The target is a TetR/AcrR family transcriptional regulator C-terminal domain-containing protein from Streptomyces.

Target sequence: MRYCGRLLQLLLWSSSLRTLRMGIAEAERVPEIASGYHEAVFEAPTARISAYVSQTWGMTPEEARDTAQAIVGRTVHPELVQALLGTRKPIAEHPDKTALATDVDLNRIAASVRQLLPGKPTHS

Starting nanobody, numbered sequentially along the chain: QVQLVESGGGLVQAGGSLRLSCAASGFTISYFDMYWYRQAPGKEREWVAAIFLGGIKIEYADSVKGRFTISRDNAKNTVYLQMNSLKPEDTAVYYCYVFYDDDYWGQGTQVTVSA

Nothing here was measured: every structure and outcome comes from a structure prediction model.

## Trial 1: Positions 31 and 100

What happens if the binder takes Y to W at position 31, in CDR1, and Y to L at position 100, in CDR3? The variant ranks worse than the starting design, our reference. Y31 rests on the target's G36, and Y100 on its A40 and A44. The variant cannot be placed reliably, and either mutation could be responsible.

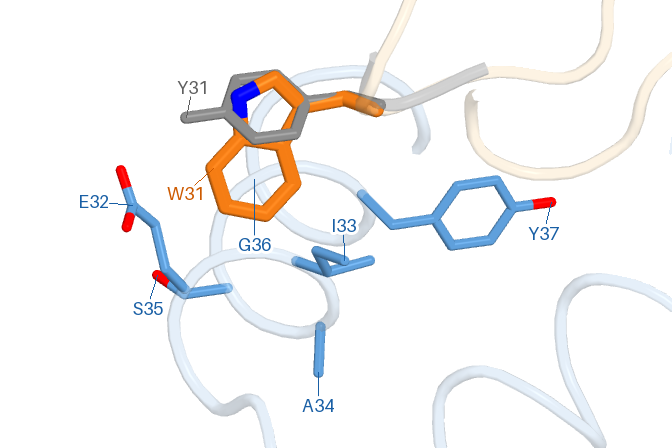
Y to W at position 31 near target G36, overlaid on the reference pose, with the old side chain gray, the new one orange and target residues blue. Dashes in these pictures mark polar contacts in a single prediction; some don't hold up in repeat predictions, and the text doesn't count them.

## Trial 2: Position 102

Does CDR3 tolerate D to G at position 102? This mutation is predicted to impair binding. D102 lies against the target's Y3 and forms a salt bridge with its R48. Glycine has no side chain for either job and loosens the backbone, which may explain why the binding mode becomes uncertain.

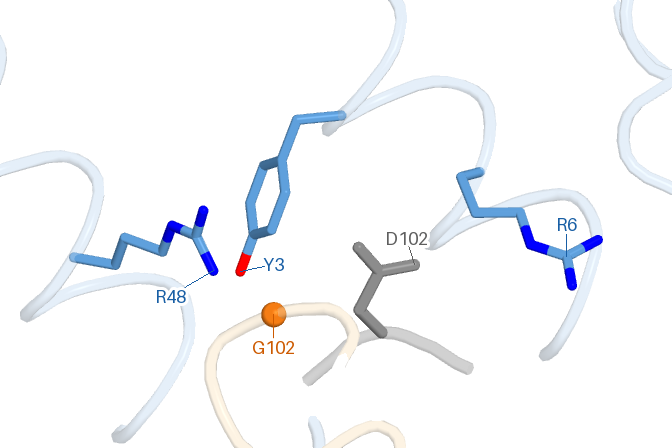
D to G at position 102, with target Y3, R6 and R48.

## Trial 3: Positions 53 and 100

How about L to M at position 53, in CDR2, with Y to K at position 100? The modelled interface deteriorates. L53 nestles against the target's T19, I33 and Y37. Methionine is more flexible, and lysine swaps a ring for a charged chain beside the target's alanines. Either could account for the lack of a dependable pose.

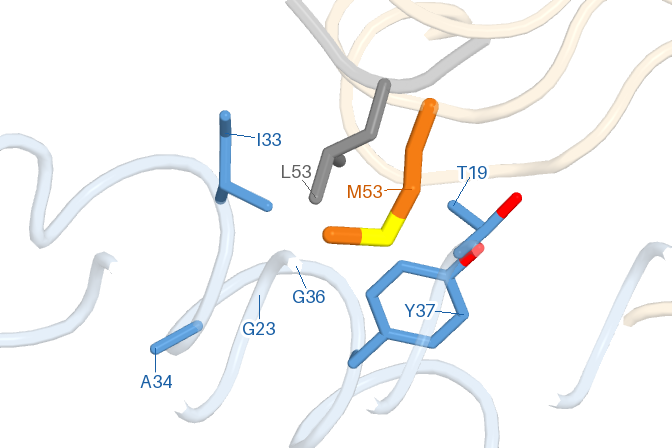
L to M at position 53, with target T19, I33 and Y37.

## Trial 4: Positions 56 and 101

What follows from I to M at position 56, in CDR2, and D to G at position 101, in CDR3? The pair brings a predicted gain and becomes the reference.

M56 touches the target's M22, as isoleucine did. G101 gives up the aspartate's contacts with target A44 and P45 and its salt bridge to R48, but keeps the backbone hydrogen bond to Y3 and adds one to the backbone of A40. The binder's Y100 also gains a hydrogen bond to target E39. Glycine may let the loop settle closer to the helix, though neither mutation is tested alone.

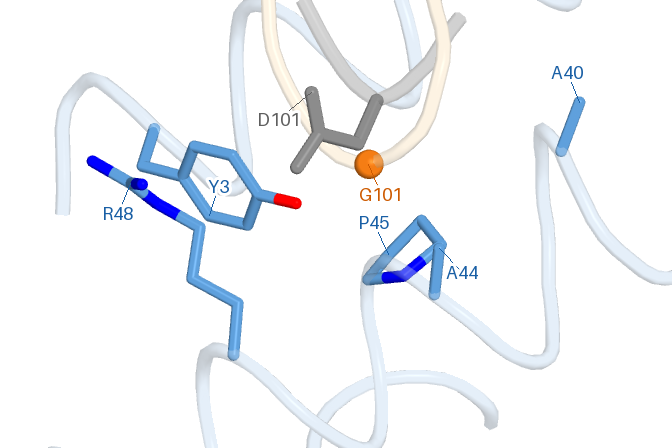
D to G at position 101, with target Y3, A40 and R48.

## Trial 5: Positions 99 and 100

Can CDR3 take F to K at position 99 and Y to H at position 100? The result is a large predicted loss. F99 sits among the target's nonpolar L7, L10, V41 and P45, where a charge is probably costly. Histidine may also fall short of tyrosine's reach to target E39. No trustworthy pose emerges to separate these effects.

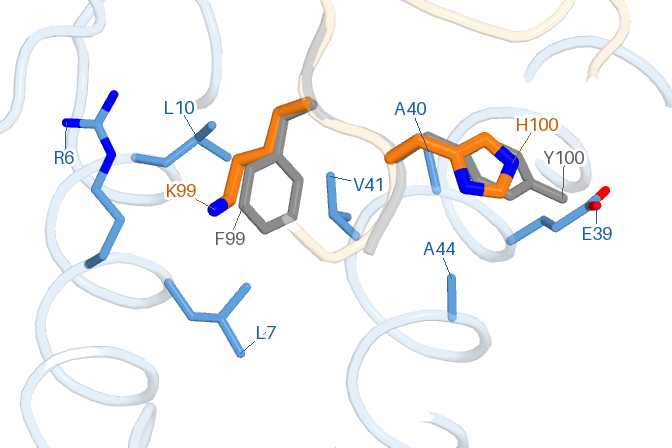
F to K at position 99 and Y to H at position 100, overlaid on the reference pose near target L7, L10 and E39.

## Trial 6: Position 31

What does Y to R at position 31 do? It is predicted to improve binding, and R31 joins the reference. The tyrosine was lying against the target's E32 and I33. Arginine instead rests on G36, hydrogen-bonds to S35 and forms a salt bridge with E39. A long, positive side chain seems to suit this acidic stretch, even though the binder's D33 and Y35 lose hydrogen bonds to target T19 and S15.

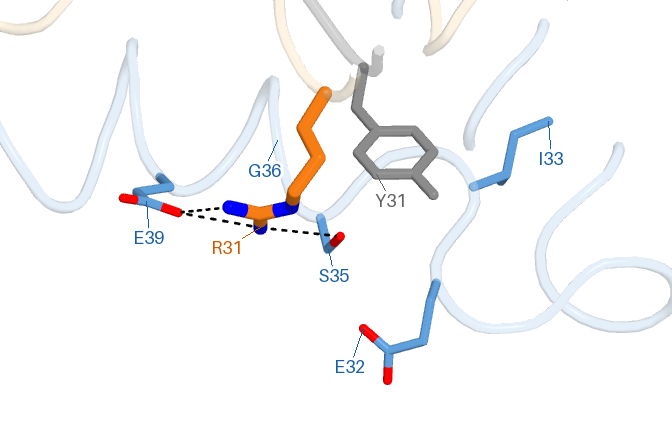
Y to R at position 31, with target S35, G36 and E39.

## Trial 7: Positions 35 and 101

Suppose we make Y to D at position 35, in CDR1, and G to K at position 101? The design ranks far worse. Y35 leans on the target's W13, a ring that aspartate is poorly suited to cover. Lysine adds bulk where G101 bonds to target Y3 and A40 through its backbone. Both are plausible reasons why no convincing complex is found.

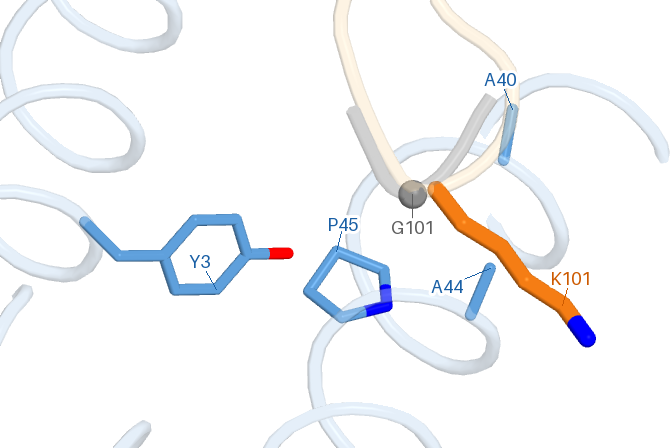
G to K at position 101, overlaid on the reference pose near target Y3 and A40.

## Trial 8: Position 52

What comes of F to I at position 52, in CDR2? The modelled interface improves, and the reference takes on I52. Both side chains touch the target's T19, so the difference may lie with their neighbours. The binder's D33 regains its hydrogen bond to T19 and its R31 reaches target E32, although its L53 leaves T19 and its framework Y37 leaves target H94. Perhaps the smaller isoleucine gives D33 room.

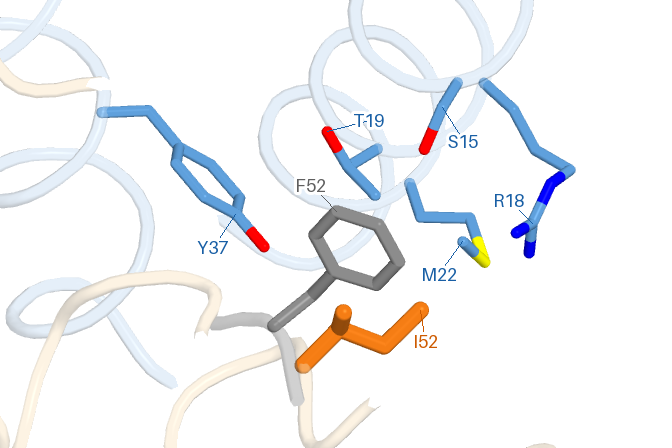
F to I at position 52, with target R18, T19 and M22.

## Trial 9: Position 97

Is Y to L at position 97, in CDR3, a comparable exchange? Here the predicted loss is large. Y97 lies against the target's W13 and H94 and hydrogen-bonds to H94, while leucine holds no lasting contact with the target. Hydrophobicity alone appears insufficient: the site probably calls for tyrosine's ring, reach and hydroxyl.

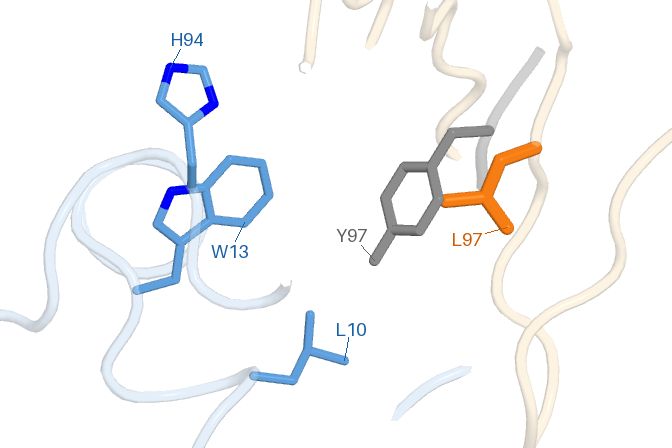
Y to L at position 97, with target L10, W13 and H94.

## Trial 10: Positions 97 and 101

And Y to V at position 97, with G to W at position 101? This pair ranks far worse. Valine is even shorter than leucine and cannot reproduce the hydrogen bond to target H94. Tryptophan may crowd the backbone's approach to target A40. With the pose unresolved, both explanations remain inferences.

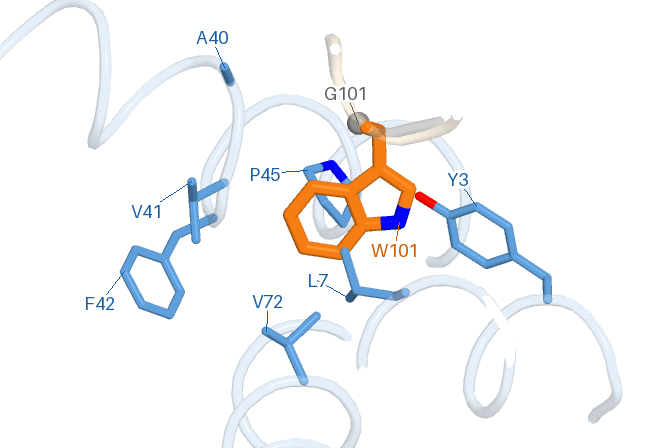
G to W at position 101, overlaid on the reference pose near target Y3, A40 and P45.

## Trial 11: Positions 32 and 33

How does CDR1 respond to F to N at position 32 and D to S at position 33? The modelled interface deteriorates sharply. F32 covers the target's G36, E39 and A40, whereas asparagine only grazes G36 and A40. D33 hydrogen-bonds to target T19 and Y37, whereas serine just brushes T19. The binder's L53 also loses its backbone hydrogen bond to target Y37. Both new side chains may be too short.

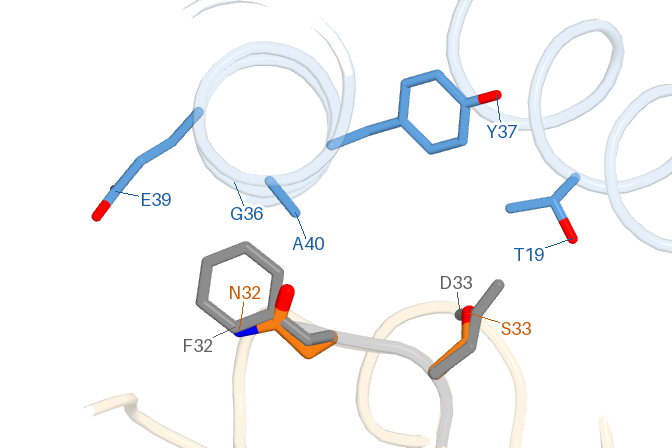
F to N at position 32 and D to S at position 33, with target T19, G36, Y37 and A40.

## Trial 12: Positions 54 and 99

What about G to E at position 54, in CDR2, with F to H at position 99? Together they are predicted to impair binding severely, leaving the binder's placement uncertain. G54 only skims the target's I33, and glutamate brings bulk and charge to that nonpolar neighbour. Histidine keeps a ring at 99, but may be too polar for the target's L7, L10, L11 and V41.

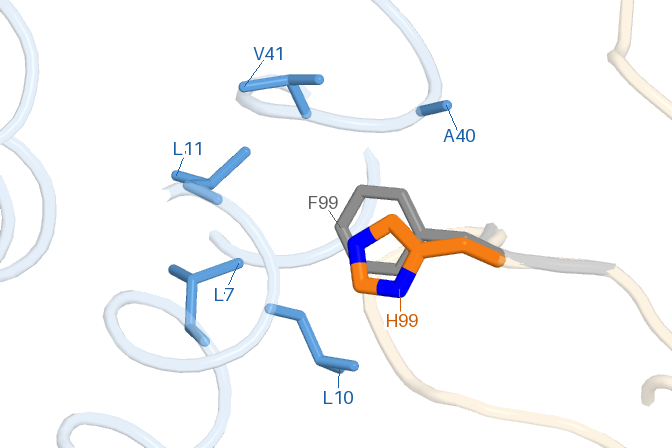
F to H at position 99, overlaid on the reference pose near target L7, L10, L11 and V41.

## Trial 13: Position 99

What does F to D at position 99 do by itself? It causes a large predicted loss. Phenylalanine's contacts with the target's leucines and V41 give way to no reliable pose. Burying a carboxylate there would strip away its water without supplying a partner, and this time no second mutation clouds the result.

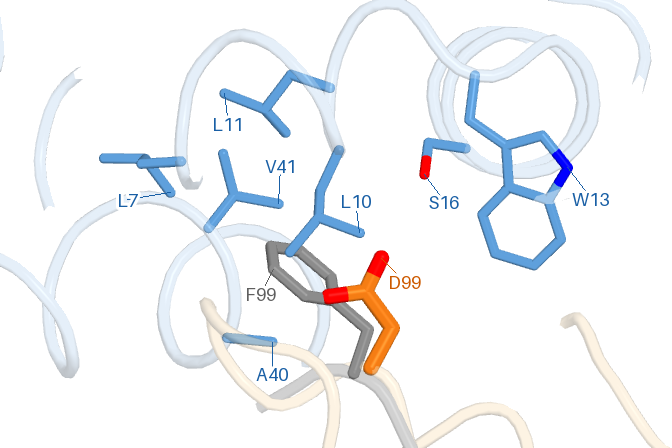
F to D at position 99, overlaid on the reference pose near target L7, L10 and V41.

## Trial 14: Positions 97 and 101

Where do Y to H at position 97 and G to R at position 101 lead? The variant ranks far worse, with no well-defined binding mode. Histidine may be too short to span the target's W13 and H94. Arginine puts a long, positive chain near target R48, where glycine made only backbone bonds. We cannot tell which matters more.

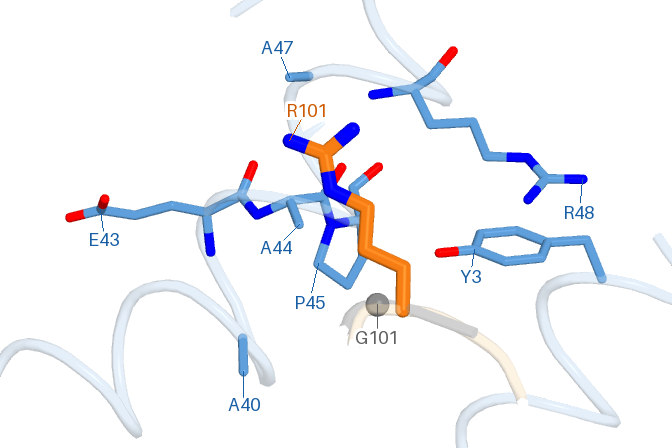
G to R at position 101, overlaid on the reference pose near target Y3, A40 and R48.

## Trial 15: Positions 31 and 54

What if R to Y at position 31 accompanies G to V at position 54? The modelled interface deteriorates greatly. Tyrosine keeps the contact with target E32 but loses those with S35, G36 and E39. Valine gains packing against target M22 and I33, while the binder's D33 loses its hydrogen bond to target Y37. Losing arginine probably contributes, given trial 6, but valine may also displace its neighbours.

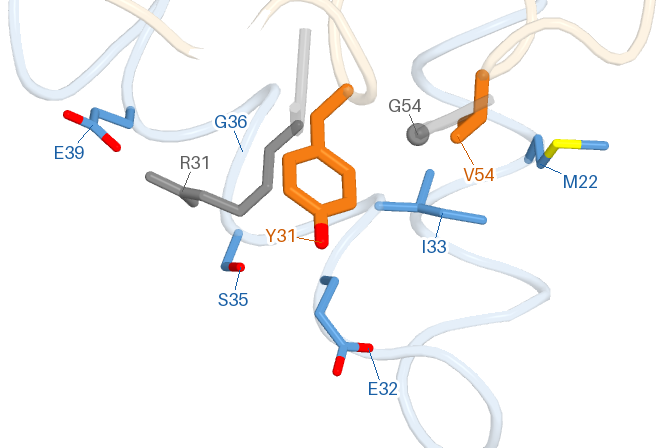
R to Y at position 31 and G to V at position 54, with target M22, I33, S35 and E39.

## Trial 16: Positions 32 and 99

How does the binder fare with F to L at position 32 and F to L at position 99? It ranks better and becomes the reference. Of the phenylalanines' target partners, L32 keeps only G36 and L99 only L10, so the contacts do not explain the gain. Both sites stay nonpolar, unlike in the earlier mutations there, but neither leucine can be credited separately.

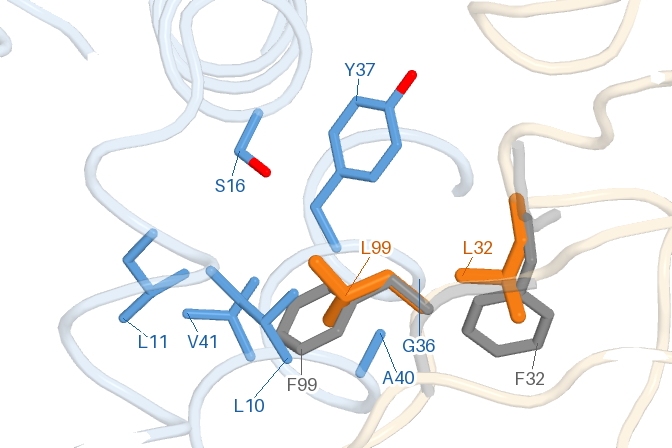
F to L at positions 32 and 99, with target L10, G36, A40 and V41.

## What the predictions favor

The best design carries R31, L32, I52, M56, L99 and G101. It ranks far better than the start, and its interface is modelled with confidence.

Final sequence: QVQLVESGGGLVQAGGSLRLSCAASGFTISRLDMYWYRQAPGKEREWVAAIILGGMKIEYADSVKGRFTISRDNAKNTVYLQMNSLKPEDTAVYYCYVLYGDDYWGQGTQVTVSA

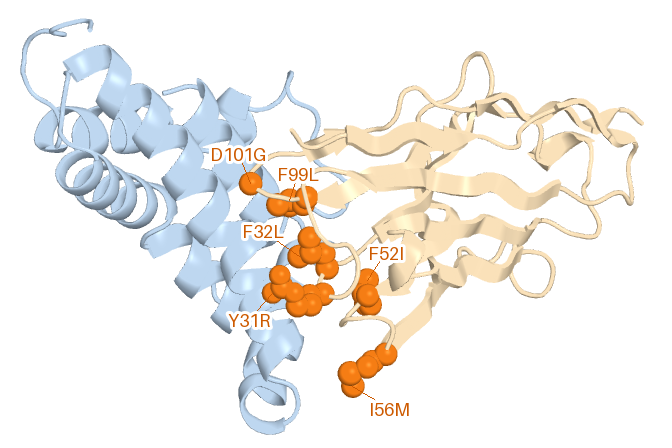
The final complex, with the target pale blue, the binder pale orange and side chains that differ from the start as orange spheres.

In CDR3, the predictions favor tyrosine at 97 against the target's W13 and H94, a nonpolar residue at 99 against its L10, and aspartate at 102 opposite its R48. Glycine at 101 and tyrosine at 100 hold the target's helix around E39 and A40, though their support comes only from paired mutations.

In CDR1 and CDR2, they favor arginine at 31 for target S35 and E39, a nonpolar residue at 32 over G36, and isoleucine rather than phenylalanine at 52 beside T19. The binder's D33, Y35 and L53 also maintain contacts worth preserving, while its E59 and D103, never varied, pair with target R18 and R6.

The predictions argue against polar or charged residues at 99, shorter side chains at 97, glycine at 102 and, more tentatively, bulk at 54 or 101.